Target, a DUF771 domain-containing protein from Carnobacteriaceae (possibly a single domain of it): MQTLDIQVQVPEDHVLIKRTELDELKNNDLTGKVWEMKDLSQATRRSADWLKEYILYPYRSDLEAFVKYPRGKGDRWKFGAKQMSRWLEDHLEEVM

Starting antibody Fv: VH: QVQLQQSGSEMARPGASVKLPCKASGDDFDSYGTHWVKQRHGHGPEWIGNIWINDENTNYAEKFKNKVTLTVDRSSRTVYMHLSRLTSEDSAVYYCTRFEGKLNQHYWGQGTSLTVSS VL: DILMTQTPLSLPVSLGDQASISCRSSQNFKSKLLLIGFEWYLQRPGQSPKLLIYKVSNRASGVPDRFSGSGSGTDFTLKISRVEAEDLGIYYCFQSVGKPPTFGGGTKLEIK

Computed backbone of the complex, before any changes:
Amino acid sequence: MQTLDIQVQVPEDHVLIKRTELDELKNNDLTGKVWEMKDLSQATRRSADWLKEYILYPYRSDLEAFVKYPRGKGDRWKFGAKQMSRWLEDHLEEVM
Amino acid sequence: QVQLQQSGSEMARPGASVKLPCKASGDDFDSYGTHWVKQRHGHGPEWIGNIWINDENTNYAEKFKNKVTLTVDRSSRTVYMHLSRLTSEDSAVYYCTRFEGKLNQHYWGQGTSLTVSS
Amino acid sequence: DILMTQTPLSLPVSLGDQASISCRSSQNFKSKLLLIGFEWYLQRPGQSPKLLIYKVSNRASGVPDRFSGSGSGTDFTLKISRVEAEDLGIYYCFQSVGKPPTFGGGTKLEIK
């Protein structure tokens, strides 16, 4: 293996970051992500039943635009992750 | 307003099964979980379990898992609690309840008195 | 299961007395968010339990201001500043923080 010593300039509209830091930023971007109940429970640190009792069913008219409510046995919850996070932030005092 | 209708009294023999109804009135039947509570005479209430109407998801307290099954009939707007292998220990008042989270309101049925005797 | 221990089991009073009922949980409700699941109920003879206090200290709709709740951690208290006849019955504390939800064993408020 040969070693090459070079200087590389970073363009002014770019930055150098570690691959791991870039992956973390991408994982924290909720745009287009779909959560299931376990994701919502982890994000809120609340049980599924608590979320159903205090959030999901009481505020159904607000949430139906971006939450899929189960329609029968075996059907699963789906959440627009970005929209759900935003809604929770905007209503934190009201639901607490 | 939500009202929960229960039968007033039920009688059964040991070893039999019984099916206790809880009928909900109101426009939002699908928007609530229904909980069940057992209260023996002279004792405090005990939570049995719940069922969510839309997906029929159920949770049970460990002591009731082999005794109780919760089901829903959407067409009649009724939740049923099935009790199996009845003994005298199952004699109690059974309440169905619902919680309205926006108002922090609990709605209780009037209770069904179950008597298990020979 | 979280055990909810109430004291006293029986509380004889005269009308107009102050009353105090204690509830101790077997687990510490360490966070403010866990306290959302702590409630007090009154069950009058022949009736279903009725919510008095939710979230430790908030009075339910229609509950008079002579009722107050307090507490944190493992220790919770319900106080009645001036007992009236309609206050007689059995009081239960309740938690829905852990699984399963559990009630206390009850405190009977009765006339001396």

The site spans helical residues, including Asp49, Lys52, Glu53 and Tyr54, and loop residues, including Arg46, Tyr57 to Tyr59, Pro70, Gly72 and Met96. CDR-H2 lies against Asp49, Lys52 and the Pro70 loop, CDR-H3 covers Glu53, Tyr54, Pro58 and Tyr59, and CDR-L1 reaches Arg46 and Met96. Antibody residues carry the prefix H: or L: and are numbered sequentially along each chain; target residues have no prefix.

All structures and binding changes described here are computer predictions, not laboratory measurements. Each round is compared with the template, the best design up to that point.

Round 1 changes H:tryptophan 52 to tyrosine. This CDR-H2 residue hydrogen-bonds to Asp49 and lies against Asp49, Lys52, Glu53 and Tyr57. Predicted binding is reduced, and the variant cannot be placed reliably on the target. A smaller ring probably cannot reproduce the indole's combination of broad surface and well-positioned hydrogen-bond donor.

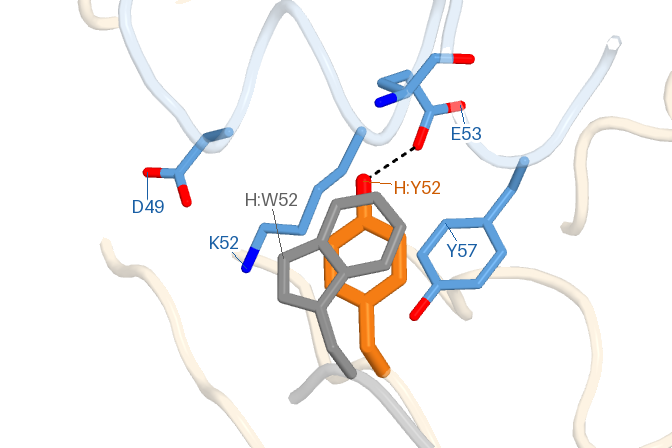
H:Tryptophan 52 to tyrosine beside Asp49, Lys52, Glu53 and Tyr57, with the old side chain gray, the new one orange and target residues blue. Dashes in these pictures mark polar contacts in a single prediction; the text counts only contacts that most of the models share.

Round 2 changes L:leucine 33 to alanine in CDR-L1. The leucine rests on Arg46 and Met96, and its backbone hydrogen-bonds to Arg46. Predicted binding is essentially unchanged. Alanine makes no lasting contact, which suggests that the leucine contributes little in this template.

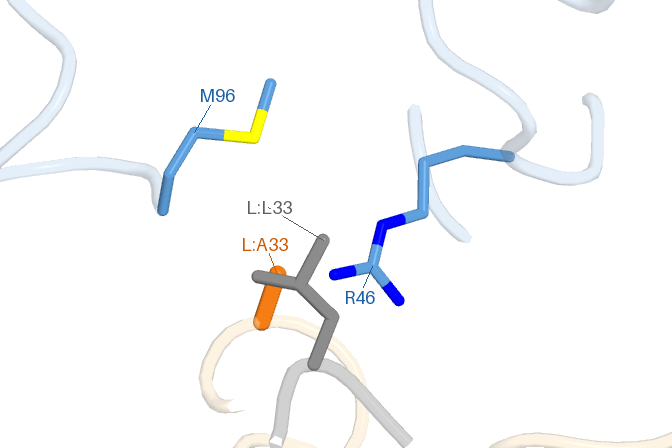
L:Leucine 33 to alanine, with Arg46 and Met96.

Round 3 changes H:asparagine 54 to tyrosine, at a CDR-H2 position whose backbone hydrogen-bonds to that of Gly72. The variant is predicted to bind much more weakly, and its placement is uncertain. Backbone pairing requires a close approach, which a large ring may obstruct.

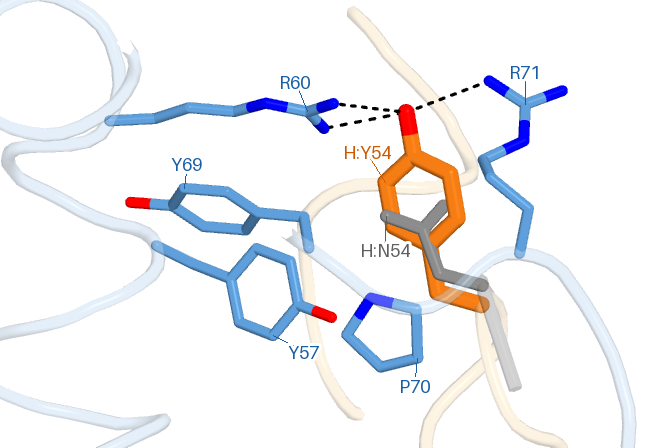
H:Asparagine 54 to tyrosine, near Tyr57, Arg60, Tyr69, Pro70 and Arg71.

Round 4 changes H:lysine 102 to glycine, removing a CDR-H3 side chain that lies on Pro58 and Tyr59. Predicted binding is reduced. Glycine only grazes Tyr54, and H:Phe99 loses its contact with that residue, although H:Tyr32 now meets Tyr57 and L:Ser96 hydrogen-bonds to Tyr54. The lysine's hydrocarbon stem probably provides useful cover for the two rings, and glycine may also loosen the loop.

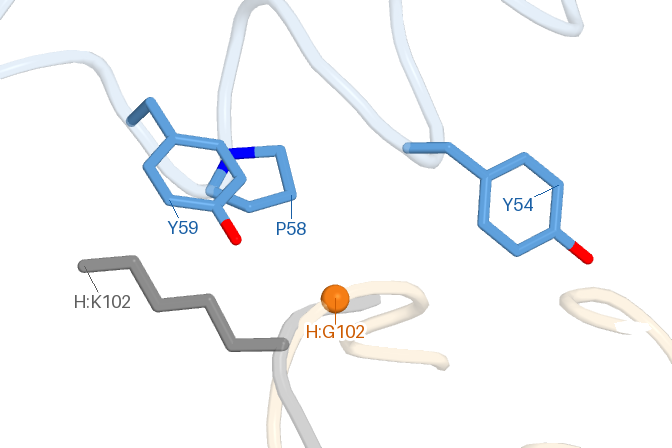
H:Lysine 102 to glycine, with Tyr54, Pro58 and Tyr59.

Round 5 combines H:glutamate 56 to glycine, H:phenylalanine 99 to tyrosine and L:leucine 33 to phenylalanine. In the template, H:Glu56 skims Lys73, H:Phe99 sits against Glu53 and Tyr54, and L:Leu33 touches Arg46 and Met96. The combination is predicted to bind more weakly. H:Gly56 has no persistent partner, H:Tyr99 keeps the phenylalanine's contacts, and L:Phe33 meets Arg46, Trp50 and Leu92 without the backbone hydrogen bond. Among other shifts, Lys52 trades its hydrogen bond with H:Asn57 for a salt bridge with H:Asp55. No single substitution can be blamed.

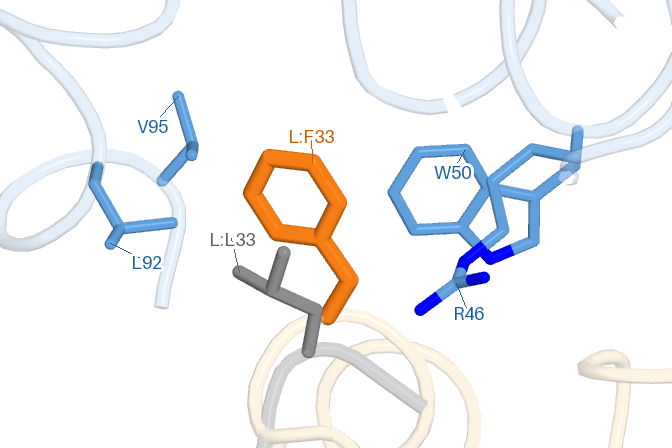
L:Leucine 33 to phenylalanine near Arg46, Trp50, Leu92 and Val95, with the old binder superimposed on the new pose.

Round 6 changes H:phenylalanine 99 to tryptophan, enlarging the CDR-H3 ring that contacts Glu53 and Tyr54. There is no appreciable change in predicted binding. Tryptophan retains Glu53 but not Tyr54, while L:Ile36 gains contact with Trp50 and Val95, and L:Lys55 hydrogen-bonds to the Val95 backbone. These gains may offset the loss.

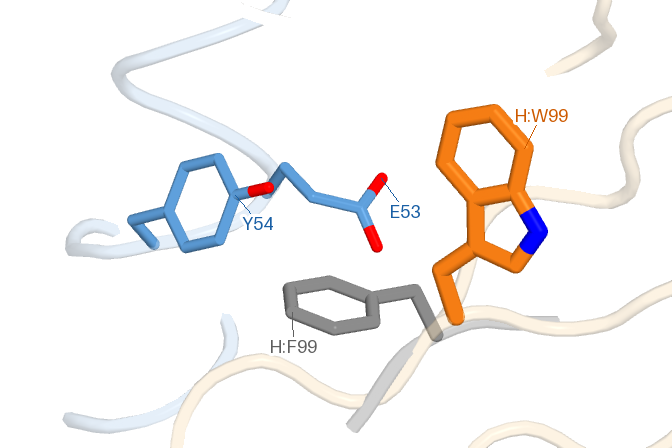
H:Phenylalanine 99 to tryptophan, with Glu53 and Tyr54.

Round 7 changes H:aspartate 30 to alanine, H:glycine 101 to serine and L:isoleucine 36 to valine. H:Asp30 brushes Tyr57, H:Gly101 lies at the fringe of Glu53 and Pro58, and L:Ile36 rests on Tyr54. Predicted binding stays about level. H:Ala30 remains marginal, H:Ser101 touches Tyr54 and hydrogen-bonds to the Glu53 backbone, and L:Val36 contacts both Tyr54 and Met96. The contacts do not explain the lack of a net gain.

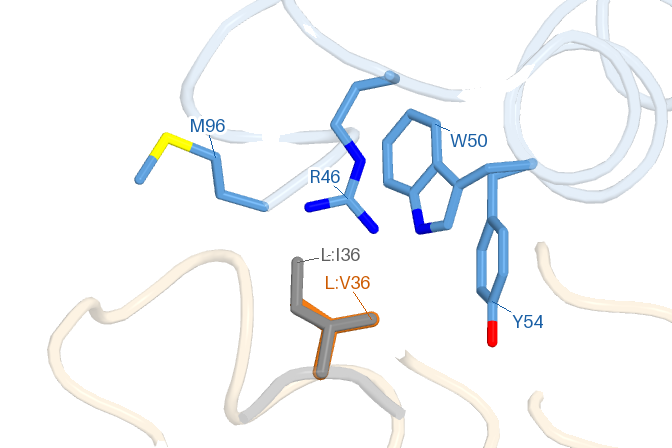
L:Isoleucine 36 to valine, with Arg46, Trp50, Tyr54 and Met96.

Round 8 changes H:phenylalanine 99 to leucine, H:glycine 101 to aspartate and L:leucine 33 to glutamine. The heavy-chain pair lies by Glu53, Tyr54 and Pro58, and the leucine by Arg46 and Met96. Predicted binding is sharply reduced, and no dependable complex emerges. Repulsion between H:Asp101 and Glu53 is plausible, as is a penalty for losing the aromatic ring, but the effects cannot be separated.

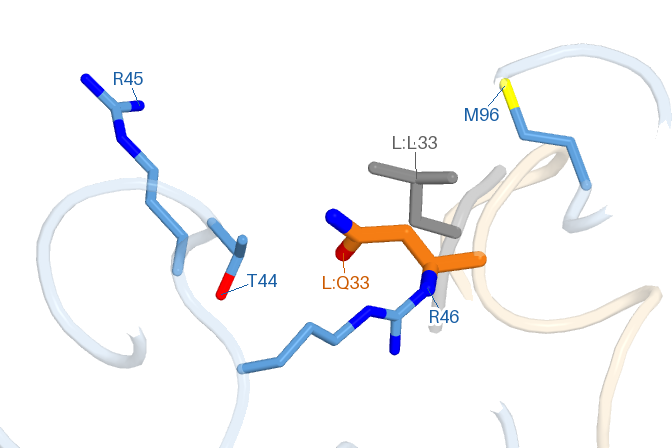
L:Leucine 33 to glutamine, near Thr44, Arg45, Arg46 and Met96.

Round 9 changes H:tryptophan 52 to glutamine, replacing the ring that bonds to Asp49 and spans Lys52, Glu53 and Tyr57. Much weaker binding is predicted, with no well-defined orientation on the target. Glutamine can donate a hydrogen bond but lacks a broad flat face. Together with the tyrosine result, this suggests that the full indole surface matters.

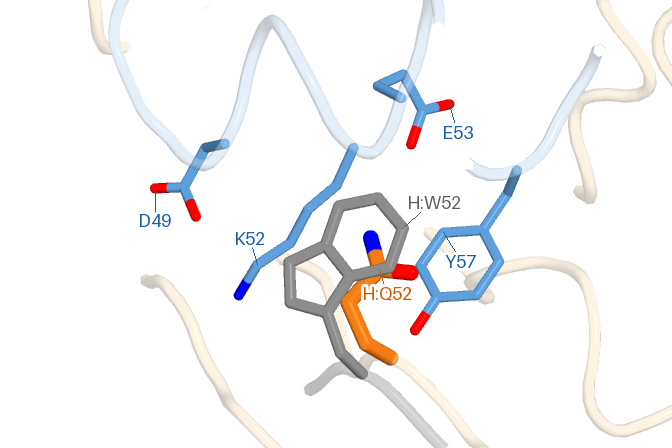
H:Tryptophan 52 to glutamine, with Asp49, Lys52, Glu53 and Tyr57.

Round 10 changes H:asparagine 54 to alanine, at the backbone pairing with Gly72. Predicted binding is improved, and this variant becomes the template. Alanine preserves the pairing and nestles against Pro70, while H:Ser31 gains a hydrogen bond to Arg60. A methyl group probably suits this confined spot better than an amide or the much larger tyrosine ring.

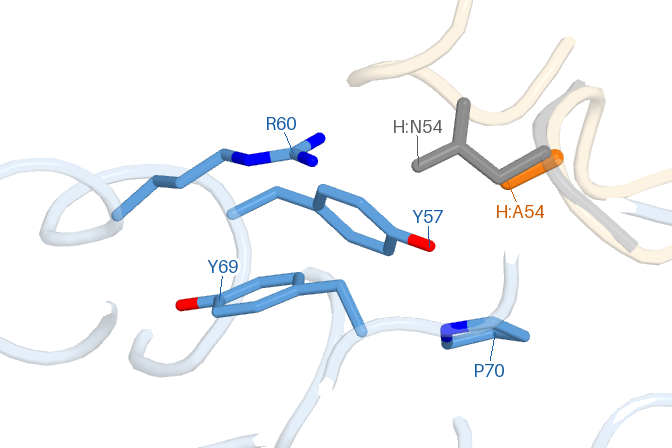
H:Asparagine 54 to alanine, near Tyr57, Arg60, Tyr69 and Pro70.

Round 11 changes H:alanine 54 to valine, L:leucine 33 to asparagine and L:leucine 34 to glycine. H:Ala54 engages Pro70 and Gly72, L:Leu33 touches Arg46 and Met96, and L:Leu34 has no regular partner. The variant is predicted to bind more weakly. Valine contacts Arg71 instead of Pro70 and Gly72, and the H:Ser31–Arg60 and H:Glu56–Lys73 contacts disappear. L:Asn33 hydrogen-bonds to Arg46, and L:Gly34 stays clear of the target. The branched valine may displace the target loop, although the light-chain substitutions could also contribute.

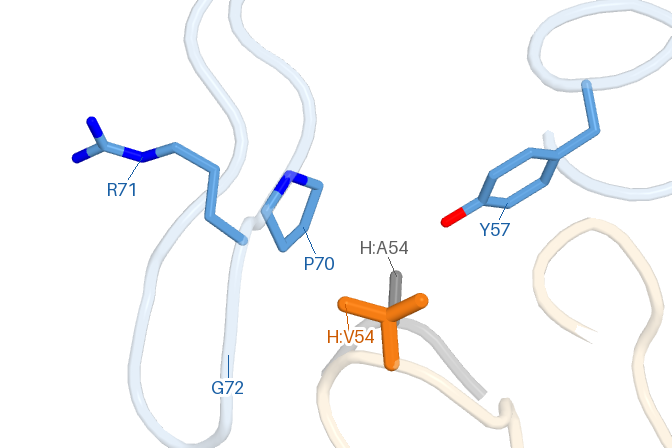
H:Alanine 54 to valine, with Tyr57, Pro70, Arg71 and Gly72.

Round 12 changes H:aspartate 55 to tryptophan, at a CDR-H2 residue resting on Pro70. Predicted binding is greatly reduced, and the modelled arrangement is unreliable. The indole is probably too large to fit beside this loop, though loss of the negative charge may matter too.

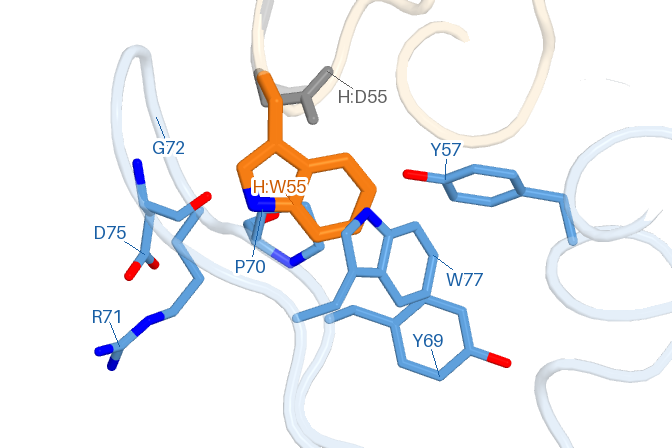
H:Aspartate 55 to tryptophan, overlaid on the template's pose near Tyr57, Tyr69, Pro70, Arg71, Gly72, Asp75 and Trp77.

Round 13 changes H:glycine 101 to alanine, where CDR-H3 makes only slight contact with Glu53 and Pro58. The variant is predicted to bind more tightly and becomes the template. The added methyl meets Tyr54, L:Lys32 now touches Met96, and both L:Leu33 and L:Ile36 reach Trp50. Alanine probably fills a small gap and steadies the loop without adding a polar or charged group, as serine and aspartate do.

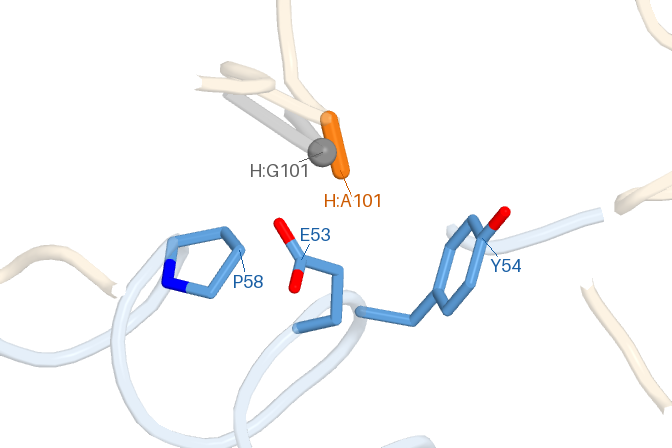
H:Glycine 101 to alanine, with Glu53, Tyr54 and Pro58.

Round 14 changes L:lysine 32 to leucine, L:isoleucine 36 to asparagine and L:lysine 99 to leucine. L:Lys32 lies on Met96, L:Ile36 covers Trp50 and Tyr54, and L:Lys99 in CDR-L3 makes no consistent contact. Predicted binding is effectively unchanged, so the template is kept. L:Leu32 only grazes Met96, and L:Leu99 only grazes Asp49. L:Asn36 retains both aromatic partners and hydrogen-bonds to the Val95 backbone. L:Leu34 gains Arg46 while L:Leu33 loses Trp50, so gains and losses may balance.

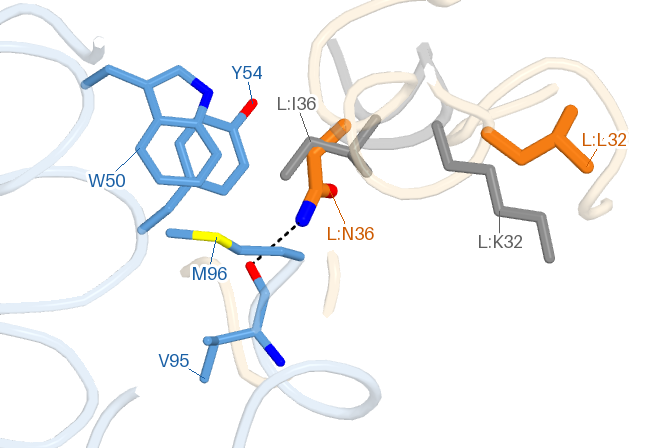
L:Isoleucine 36 to asparagine and L:lysine 32 to leucine, with Trp50, Tyr54, Val95 and Met96.

Round 15 changes H:serine 31 to asparagine, H:threonine 34 to isoleucine and L:lysine 99 to leucine. H:Ser31 in CDR-H1 hydrogen-bonds to Arg60, whereas the other two have no stable target partner. Predicted binding is improved, and all three substitutions are retained. H:Asn31 keeps the Arg60 bond and also lies against Tyr57, H:Ile34 remains out of contact, and L:Leu99 brushes Asp49. The longer amide offers the most visible explanation, but it is not tested alone, and the others may act indirectly.

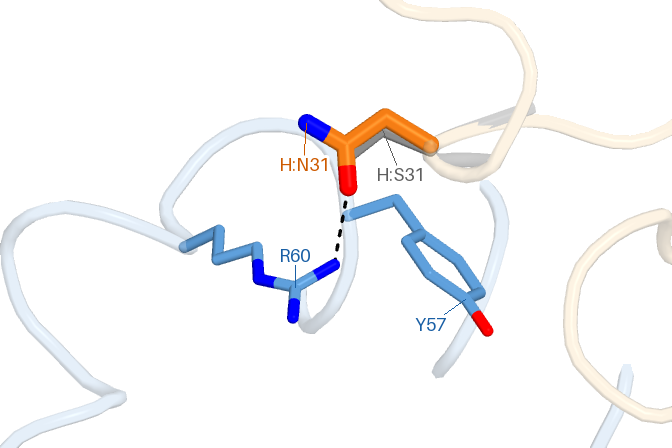
H:Serine 31 to asparagine, with Tyr57 and Arg60.

This variant is the best design overall and is predicted to bind much more tightly than the starting Fv, with a confidently modelled interface. It carries the new residues H:Asn31, H:Ile34, H:Ala54, H:Ala101 and L:Leu99.

Final Fv: VH: QVQLQQSGSEMARPGASVKLPCKASGDDFDNYGIHWVKQRHGHGPEWIGNIWIADENTNYAEKFKNKVTLTVDRSSRTVYMHLSRLTSEDSAVYYCTRFEAKLNQHYWGQGTSLTVSS VL: DILMTQTPLSLPVSLGDQASISCRSSQNFKSKLLLIGFEWYLQRPGQSPKLLIYKVSNRASGVPDRFSGSGSGTDFTLKISRVEAEDLGIYYCFQSVGLPPTFGGGTKLEIK

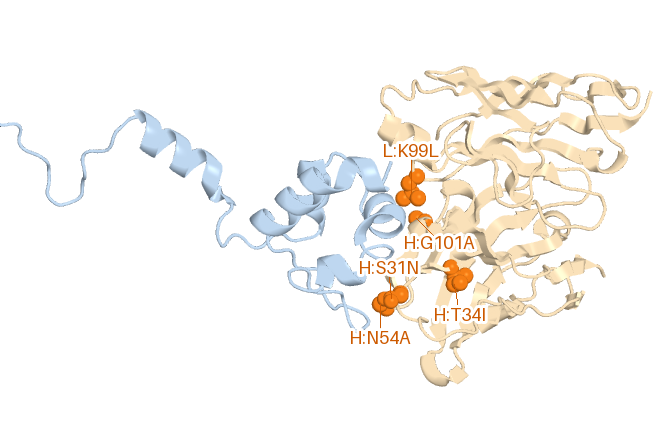
The final complex, with the target pale blue, the binder pale orange and side chains that differ from the start as orange spheres.

For this target, the predictions favor tryptophan at H:52, spanning Asp49, Lys52, Glu53 and Tyr57. Polar partners surround it in the model, although they are not varied here: H:Asn50 and H:Asn59 for Asp49, H:Asn57 for Lys52, and H:His35 for Glu53. Alanine is favored at H:54, where the backbone pairs with Gly72, and at H:101, against Tyr54 and Pro58. Lysine at H:102 is preferred to glycine over Pro58 and Tyr59, H:99 accepts phenylalanine or tryptophan, and asparagine at H:31 suits Tyr57 and Arg60, though only tested in combination. The light-chain edge near Arg46 and Met96 appears more permissive. The predictions argue against shrinking H:Trp52, stripping the side chain from H:102, placing bulky rings at H:54 or H:55 and, more tentatively, putting a negative charge at H:101 beside Glu53.